Side-chain replacements in a minibinder against acylphosphatase

The target is an acylphosphatase from Actinomycetes.

Target sequence: MISKRVIASGDVQGVYYRDTCRSTAVRHGVRGWVRNLPDGSVEALFEGEPEAVERLVEWAHEGSPAAFVDDVQIFEQEPGGLEGFEVRPTPTPRR

Starting binder sequence: NRLLRKGIRITKKRMADFRADYKPLKDKINVFFEKQEEVDAAMEEQGATKELKKEMKTLDAIMDVLQGEKAPFKKKIKAHRKVLKALEKALQ

This is the structural model for those sequences.
Amino acid sequence: MISKRVIASGDVQGVYYRDTCRSTAVRHGVRGWVRNLPDGSVEALFEGEPEAVERLVEWAHEGSPAAFVDDVQIFEQEPGGLEGFEVRPTPTPRR
Amino acid sequence: NRLLRKGIRITKKRMADFRADYKPLKDKINVFFEKQEEVDAAMEEQGATKELKKEMKTLDAIMDVLQGEKAPFKKKIKAHRKVLKALEKALQ
């Protein structure tokens, strides 16, 4: 069980990136979440079996059909014991 | 650092121009992706009938053509993104 957080940048909002991320994660048994960020990027957290998580990280570089993914930043972290995979709301910027 | 800021501005404008040129194709891809999602949902609800499978095969073929048209835009945008990152780093 590993946990990786990714930030995908490029033309990644308004292209069904989050919807496709969720469906792909569910297909591979990966837990976590995905959300749009205010700066135009998409952030996701993938938790699960190492091979399945790596498939989602690989997918994140391609994205949904209309997406142009310029870069994927990858951060490793300890698993949080997440269940399911959800689309989260965009965080509200403070002040 | 005036020249670096000017270079960043020019590069961002060129990227915006390329993304604007992509928009009609992007909109088309989104439309056919929405259709694929509708057929997927129908398959989940009704089962993967021969009719739904045939419809999905047609949509997949259309999407393959559109993805082929996408590649030139991806190459140009990626090249300018690399230039932008280098300029921003140099400005630090």

All structures and binding effects here are model predictions, so experiments might show something different.

The starting binder is our first baseline, and the first variant gives it Y22E, Q67F and K74Y. Taken together, these replacements appear to disfavor binding strongly in the model. In the baseline, binder Y22 and Q67 hydrogen-bond to the target backbone at A66 and P65 respectively, while Y22 and K74 rest against target F68. The variant cannot be placed reliably on the target, so its contacts are unknown, and no single replacement can be blamed.

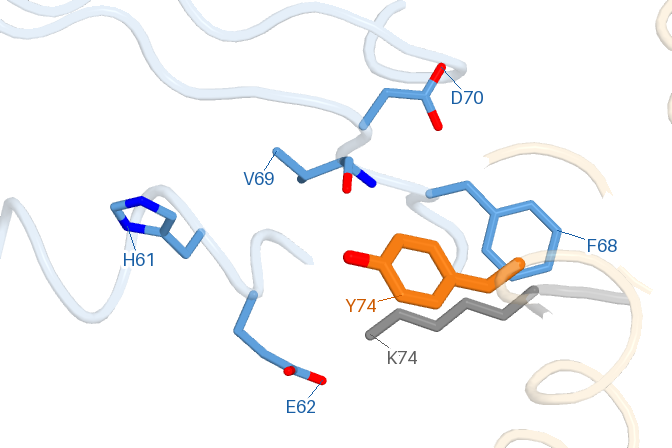
K74Y on the baseline pose near target E62 and F68, with the old side chain gray, the new one orange and target residues blue. Here and below, any dashes link polar atoms that lie close in one sampled model; the discussion ignores those that don't recur across predictions.

If the binder is edited by I29Q, it is predicted to bind much less strongly. I29, on the binder's first helix, lies against target P65 and A66. With glutamine there, no dependable binding arrangement emerges. A polar amide is probably a poor partner for these nonpolar side chains.

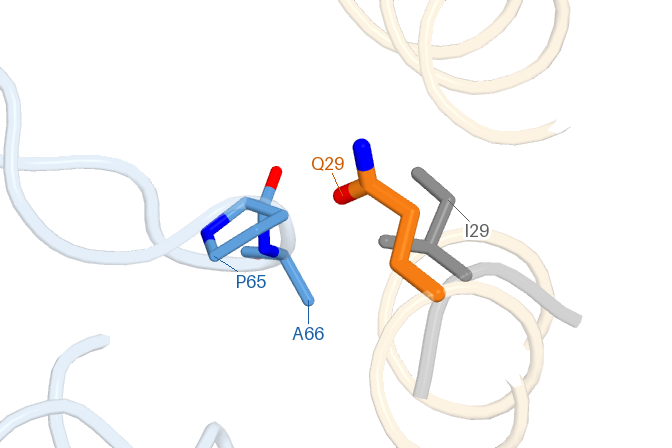
I29Q laid onto the baseline pose, beside target P65 and A66.

The complex bearing E37M is predicted to be tighter than the baseline complex. Glutamate at this first-helix position has no lasting contact with the target, whereas methionine reaches target Y16. Its flexible, nonpolar side chain plausibly extends the interface by covering more of the ring. E37M joins the baseline.

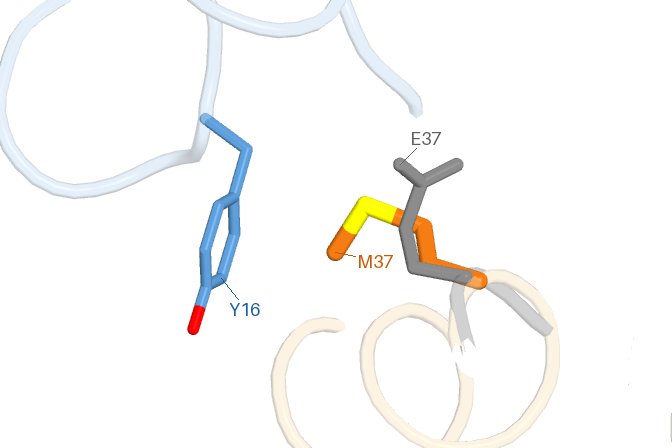
E37M beside target Y16.

The paired replacements R19E and N30S greatly reduce predicted affinity. Binder R19 forms a salt bridge with target D70, which the like-charged glutamate cannot keep. Binder N30 hydrogen-bonds to the backbone of target G14 and leans on Y16, while the shorter serine only grazes target Y16 and A66. Either first-helix change could account for the drop.

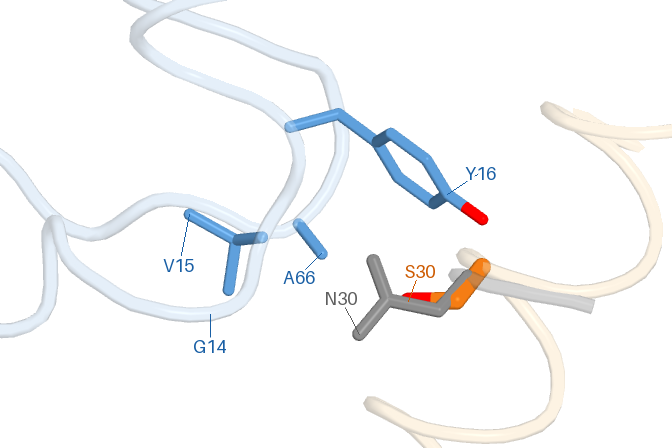
N30S among target G14, V15, Y16 and A66.

Taken on its own, I77M, on the binder's second helix, appears binding-neutral in the model. Isoleucine sits against target F68, whereas methionine just brushes target D11. Elsewhere, binder R19 switches its salt bridge from target D70 to D11, binder R81 meets target G10, and binder K74 loses a salt bridge to target E62. These shifts may offset one another, and the baseline stays.

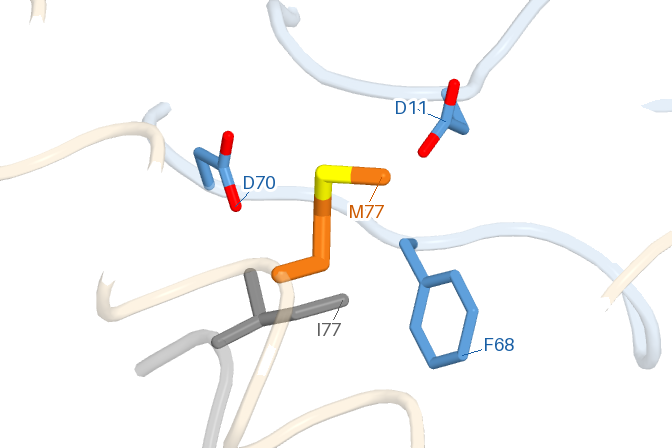
I77M with target D11, F68 and D70.

Given E34F and K70W, the binder is expected to bind far less strongly. Phenylalanine at 34 still touches target Y16 but cannot make glutamate's hydrogen bond to it. On the second helix, K70 donates hydrogen bonds to the backbone of target P65 and A67, and tryptophan exchanges these for packing against P65 and A66. Binder Y22 also loses its hold on target A66 and F68. Aromatic bulk seems a poor substitute for this polar network.

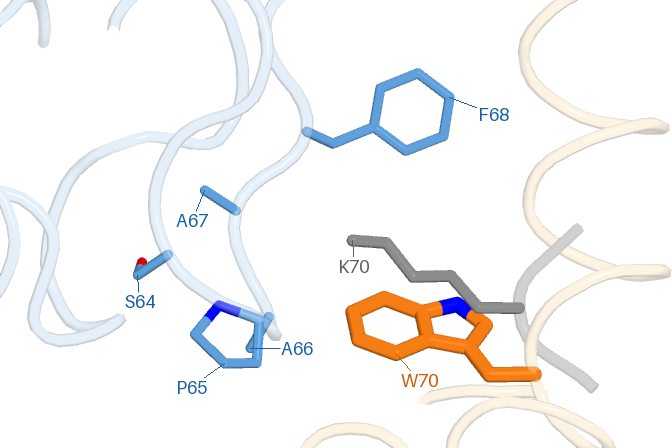
K70W beside the target loop from S64 to F68.

With N30L, the modelled complex is likely about as tight as the baseline. Leucine gives up the hydrogen bond to target G14 but nestles against target V15, Y16 and A66, while binder K26 loses contact with V15. Added nonpolar contact may roughly repay what is lost. The baseline is unchanged.

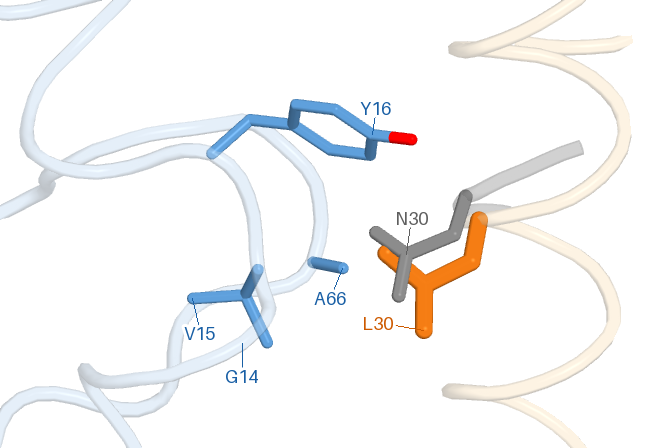
N30L among target G14, V15, Y16 and A66.

The I77N replacement is about neutral for predicted affinity. Asparagine trades isoleucine's contact with target F68 for a hydrogen bond to target D70, and binder F18 now touches F68. Lying between a ring and a carboxylate, position 77 seems to accept either kind of chemistry. The baseline keeps isoleucine.

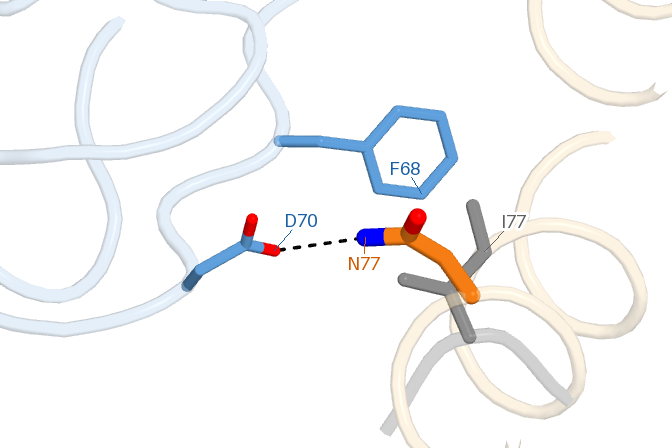
I77N with target F68 and D70.

Taken as a pair, K26Q and I29Q appear to disfavor binding heavily in the model. On the first helix, K26 normally forms a salt bridge with target D11 and touches V15, while I29 covers target P65 and A66. The variant has no trustworthy placement. Since I29Q alone already carries a large penalty, we learn little about K26Q.

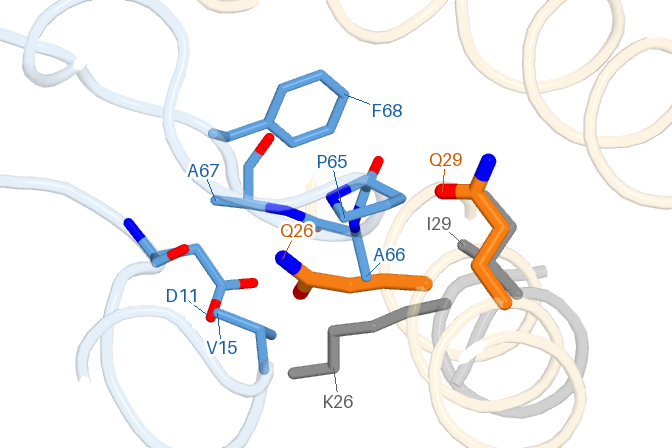
K26Q and I29Q laid onto the baseline pose, near target D11, V15, P65 and A66.

If the binder receives N30L, F73L and I77M, it is predicted to bind more strongly. L30 again lies against target V15, Y16 and A66, and on the second helix L73 and M77 both contact target F68, as their predecessors do. N30L and I77M are each neutral alone, and F73L is not tested alone, so the gain may come from F73L or from the combination. Perhaps the smaller leucine lets methionine settle against F68. All three enter the baseline.

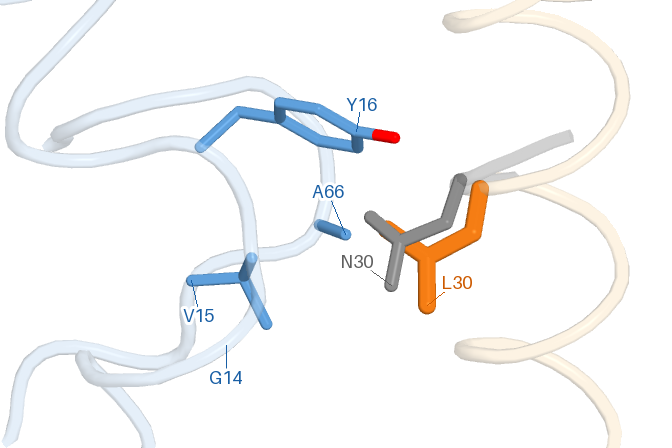
N30L in the triple variant, with target G14, V15, Y16 and A66.

The complex bearing I29M and K74I is predicted to be looser than this new baseline. Methionine still meets target P65 and A66, and isoleucine still meets target F68. However, the salt bridge from binder K74 to target E62 disappears, as does the hydrogen bond from binder Q67 to the P65 backbone. These polar losses are a plausible cause.

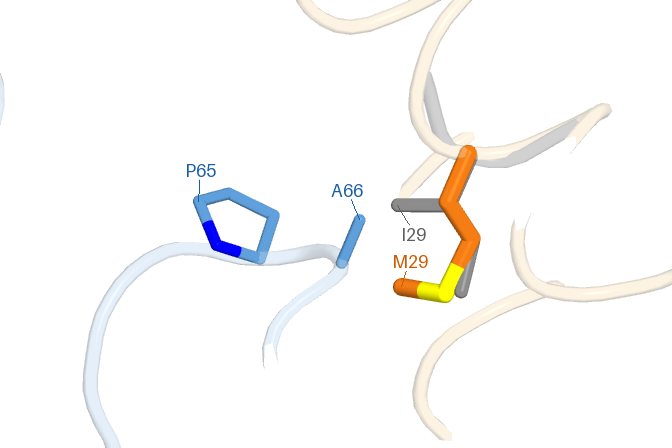
I29M beside target P65 and A66.

Together, Y22F, I29V and M63F sharply reduce computed affinity. Each new side chain keeps its packing partners on the target: F68 for position 22, P65 and A66 for 29, and P65 for 63 on the second helix. Yet F22 lacks the hydroxyl that bonds to the A66 backbone, binder Q67 loses its bond to P65, and binder M77 leaves F68. Touching the same residues evidently does not guarantee the same fit.

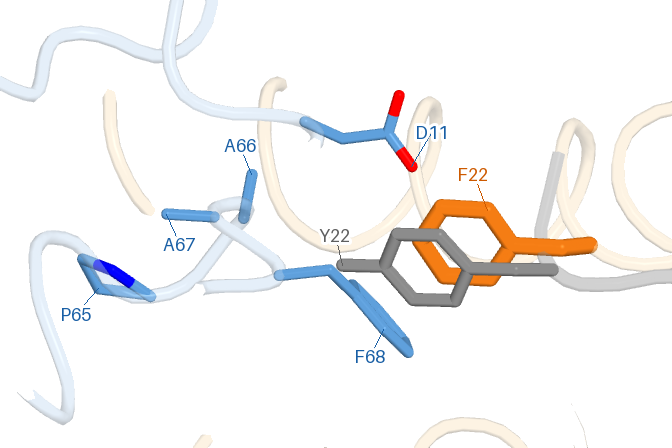
Y22F with target D11 and the loop from P65 to F68.

Taken together, the first-helix replacements D17K and F18V appear to favor binding in the model. Position 17 makes no persistent target contact before or after. Binder F18 has none either, and valine only skims target F68. A salt bridge between binder K85 and target D71 is even lost, so the contacts do not explain the gain. Both replacements are carried forward.

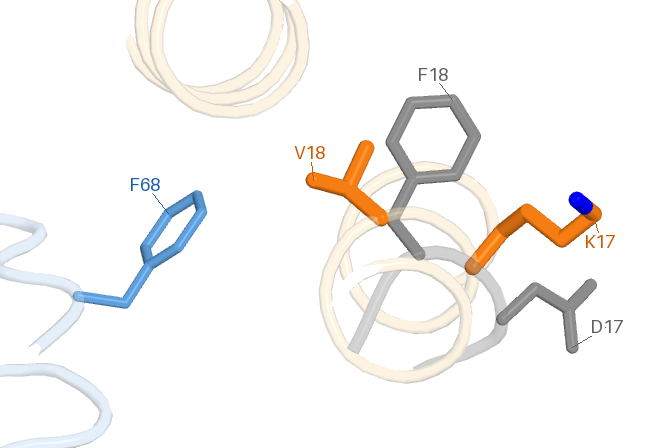
F18V and D17K, with target F68.

Edited by V18E and Q67G, the binder is expected to bind less strongly. Glutamate drops valine's faint contact with target F68, and glycine has no side chain to reach the backbone of target P65. Glycine may also destabilize the second helix. The salt bridge from binder K85 to target D71 returns, apparently without making up the difference.

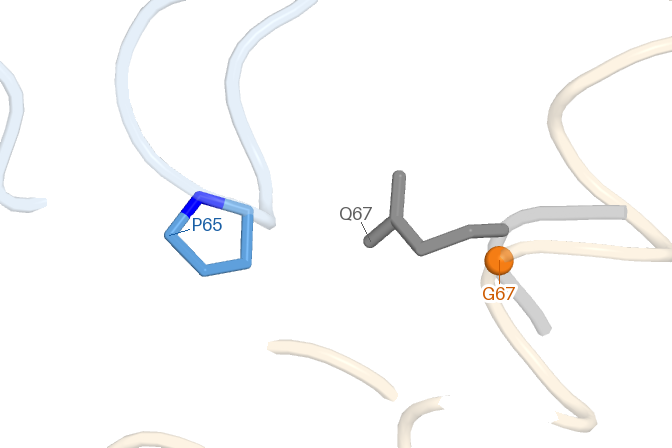
Q67G beside target P65.

With Y22F, M37G and L73F, the modelled complex is likely far looser than the baseline. Binder F22 and F73 both touch target F68, but the hydroxyl bond to target A66 is gone, and glycine forfeits methionine's contact with target Y16. Binder Q67 also loses its hydrogen bond to target P65. Both variants containing Y22F fare badly, which suggests that the hydroxyl matters, although neither isolates it.

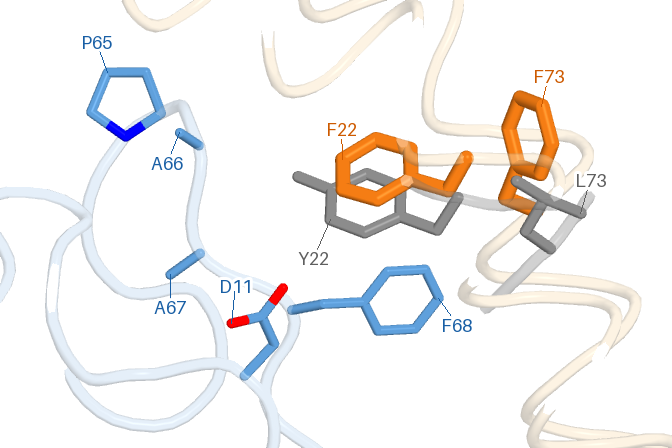
Y22F and L73F with target D11 and the loop from P65 to F68.

The K26R replacement leaves predicted affinity about the same. Arginine preserves lysine's salt bridge with target D11, and adds contact with target V15 and a hydrogen bond to the backbone of target Q13. The shared positive charge may be what counts, since the extra contacts bring no clear benefit. Lysine stays in the baseline.

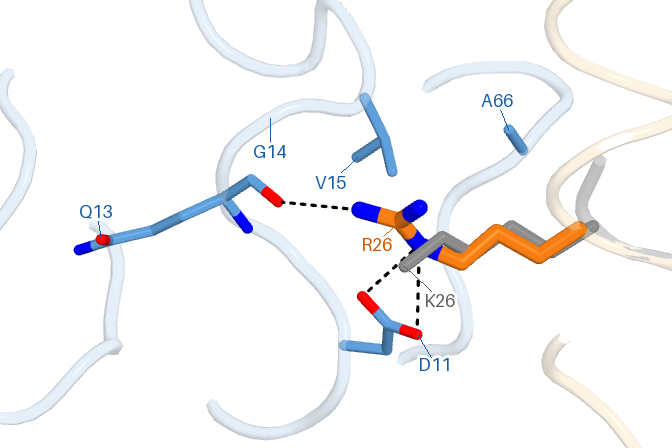
K26R with target D11, Q13 and V15.

Taken as a pair, L30Y and R81I appear binding-neutral in the model. Of leucine's target partners, tyrosine keeps only Y16. On the second helix, R81 hydrogen-bonds to the backbone of target D70 and forms a salt bridge with D71, whereas isoleucine simply rests against D70. Those polar contacts may be worth little, perhaps because water competes for them. Neither replacement is kept.

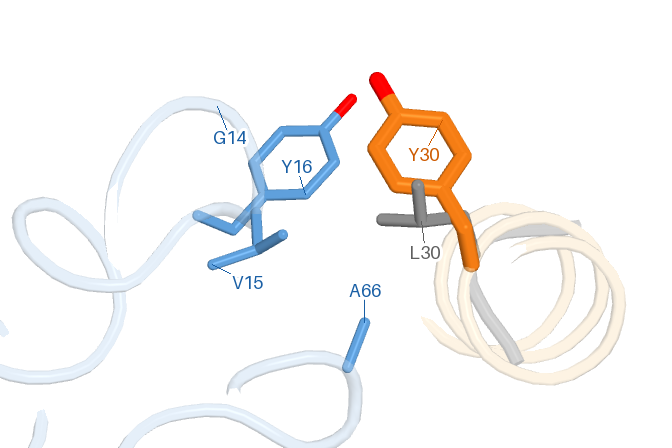
L30Y among target G14, V15, Y16 and A66.

If the binder takes E34Q and K70M, it is predicted to bind far less strongly. Glutamine retains the hydrogen bond to target Y16, though not the packing. Methionine cannot donate lysine's hydrogen bonds to the backbone of target P65 and A67, and finds no stable contact. Binder L73 also leaves target F68, and binder K74 trades its salt bridge with target E62 for a bond to A67. Losing the K70 amine is a likely cause, but both variants that remove it also change E34.

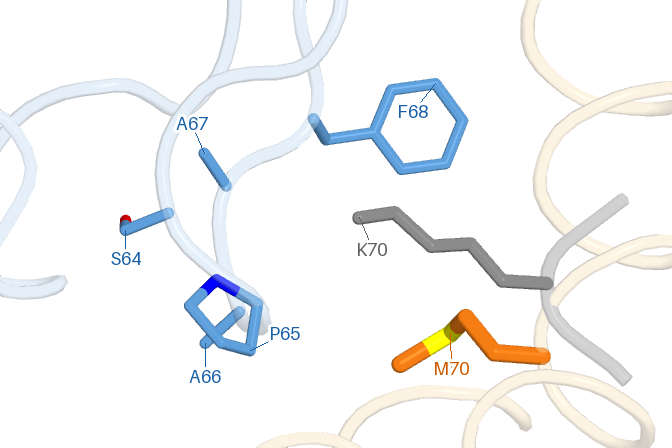
K70M beside the target loop from S64 to F68.

The best design overall carries D17K, F18V, N30L, E37M, F73L and I77M. It is predicted to bind far better than the starting binder, and its interface is modelled with confidence.

Its sequence is: NRLLRKGIRITKKRMAKVRADYKPLKDKILVFFEKQMEVDAAMEEQGATKELKKEMKTLDAIMDVLQGEKAPLKKKMKAHRKVLKALEKALQ

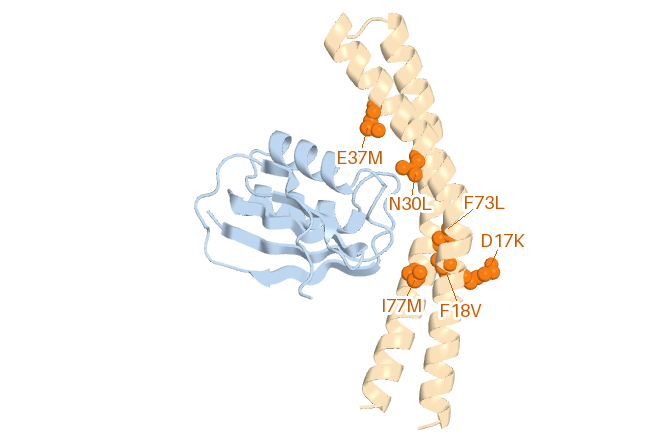
The whole final complex, with the target pale blue, the binder pale orange and side chains that differ from the start as orange spheres.

The predictions favor a binder that surrounds the target loop from P65 to F68 with nonpolar contacts while hydrogen-bonding to its backbone. Binder I29, F33 and M63 cover target P65, and binder L73 and M77 meet target F68. The backbone bonds come from binder Y22, Q67 and K70, so these positions appear to want hydrogen-bond donors, though the evidence comes from combined replacements. Around target Y16, the favored binder offers L30, F33, a hydrogen-bonding E34 and M37, whose introduction is the only replacement predicted to help on its own.

The predictions also favor keeping positive side chains at binder positions 19, 26 and 74, facing target D70, D11 and E62 respectively. Binder positions 30, 77 and 81 tolerate some variety, and K17 with V18 is preferred for reasons the contacts leave unclear. The clearest thing to avoid is glutamine at 29. The combined variants also argue against a negative charge at 19, glycine at helical contact positions, and trading the backbone-binding donors for hydrophobic bulk.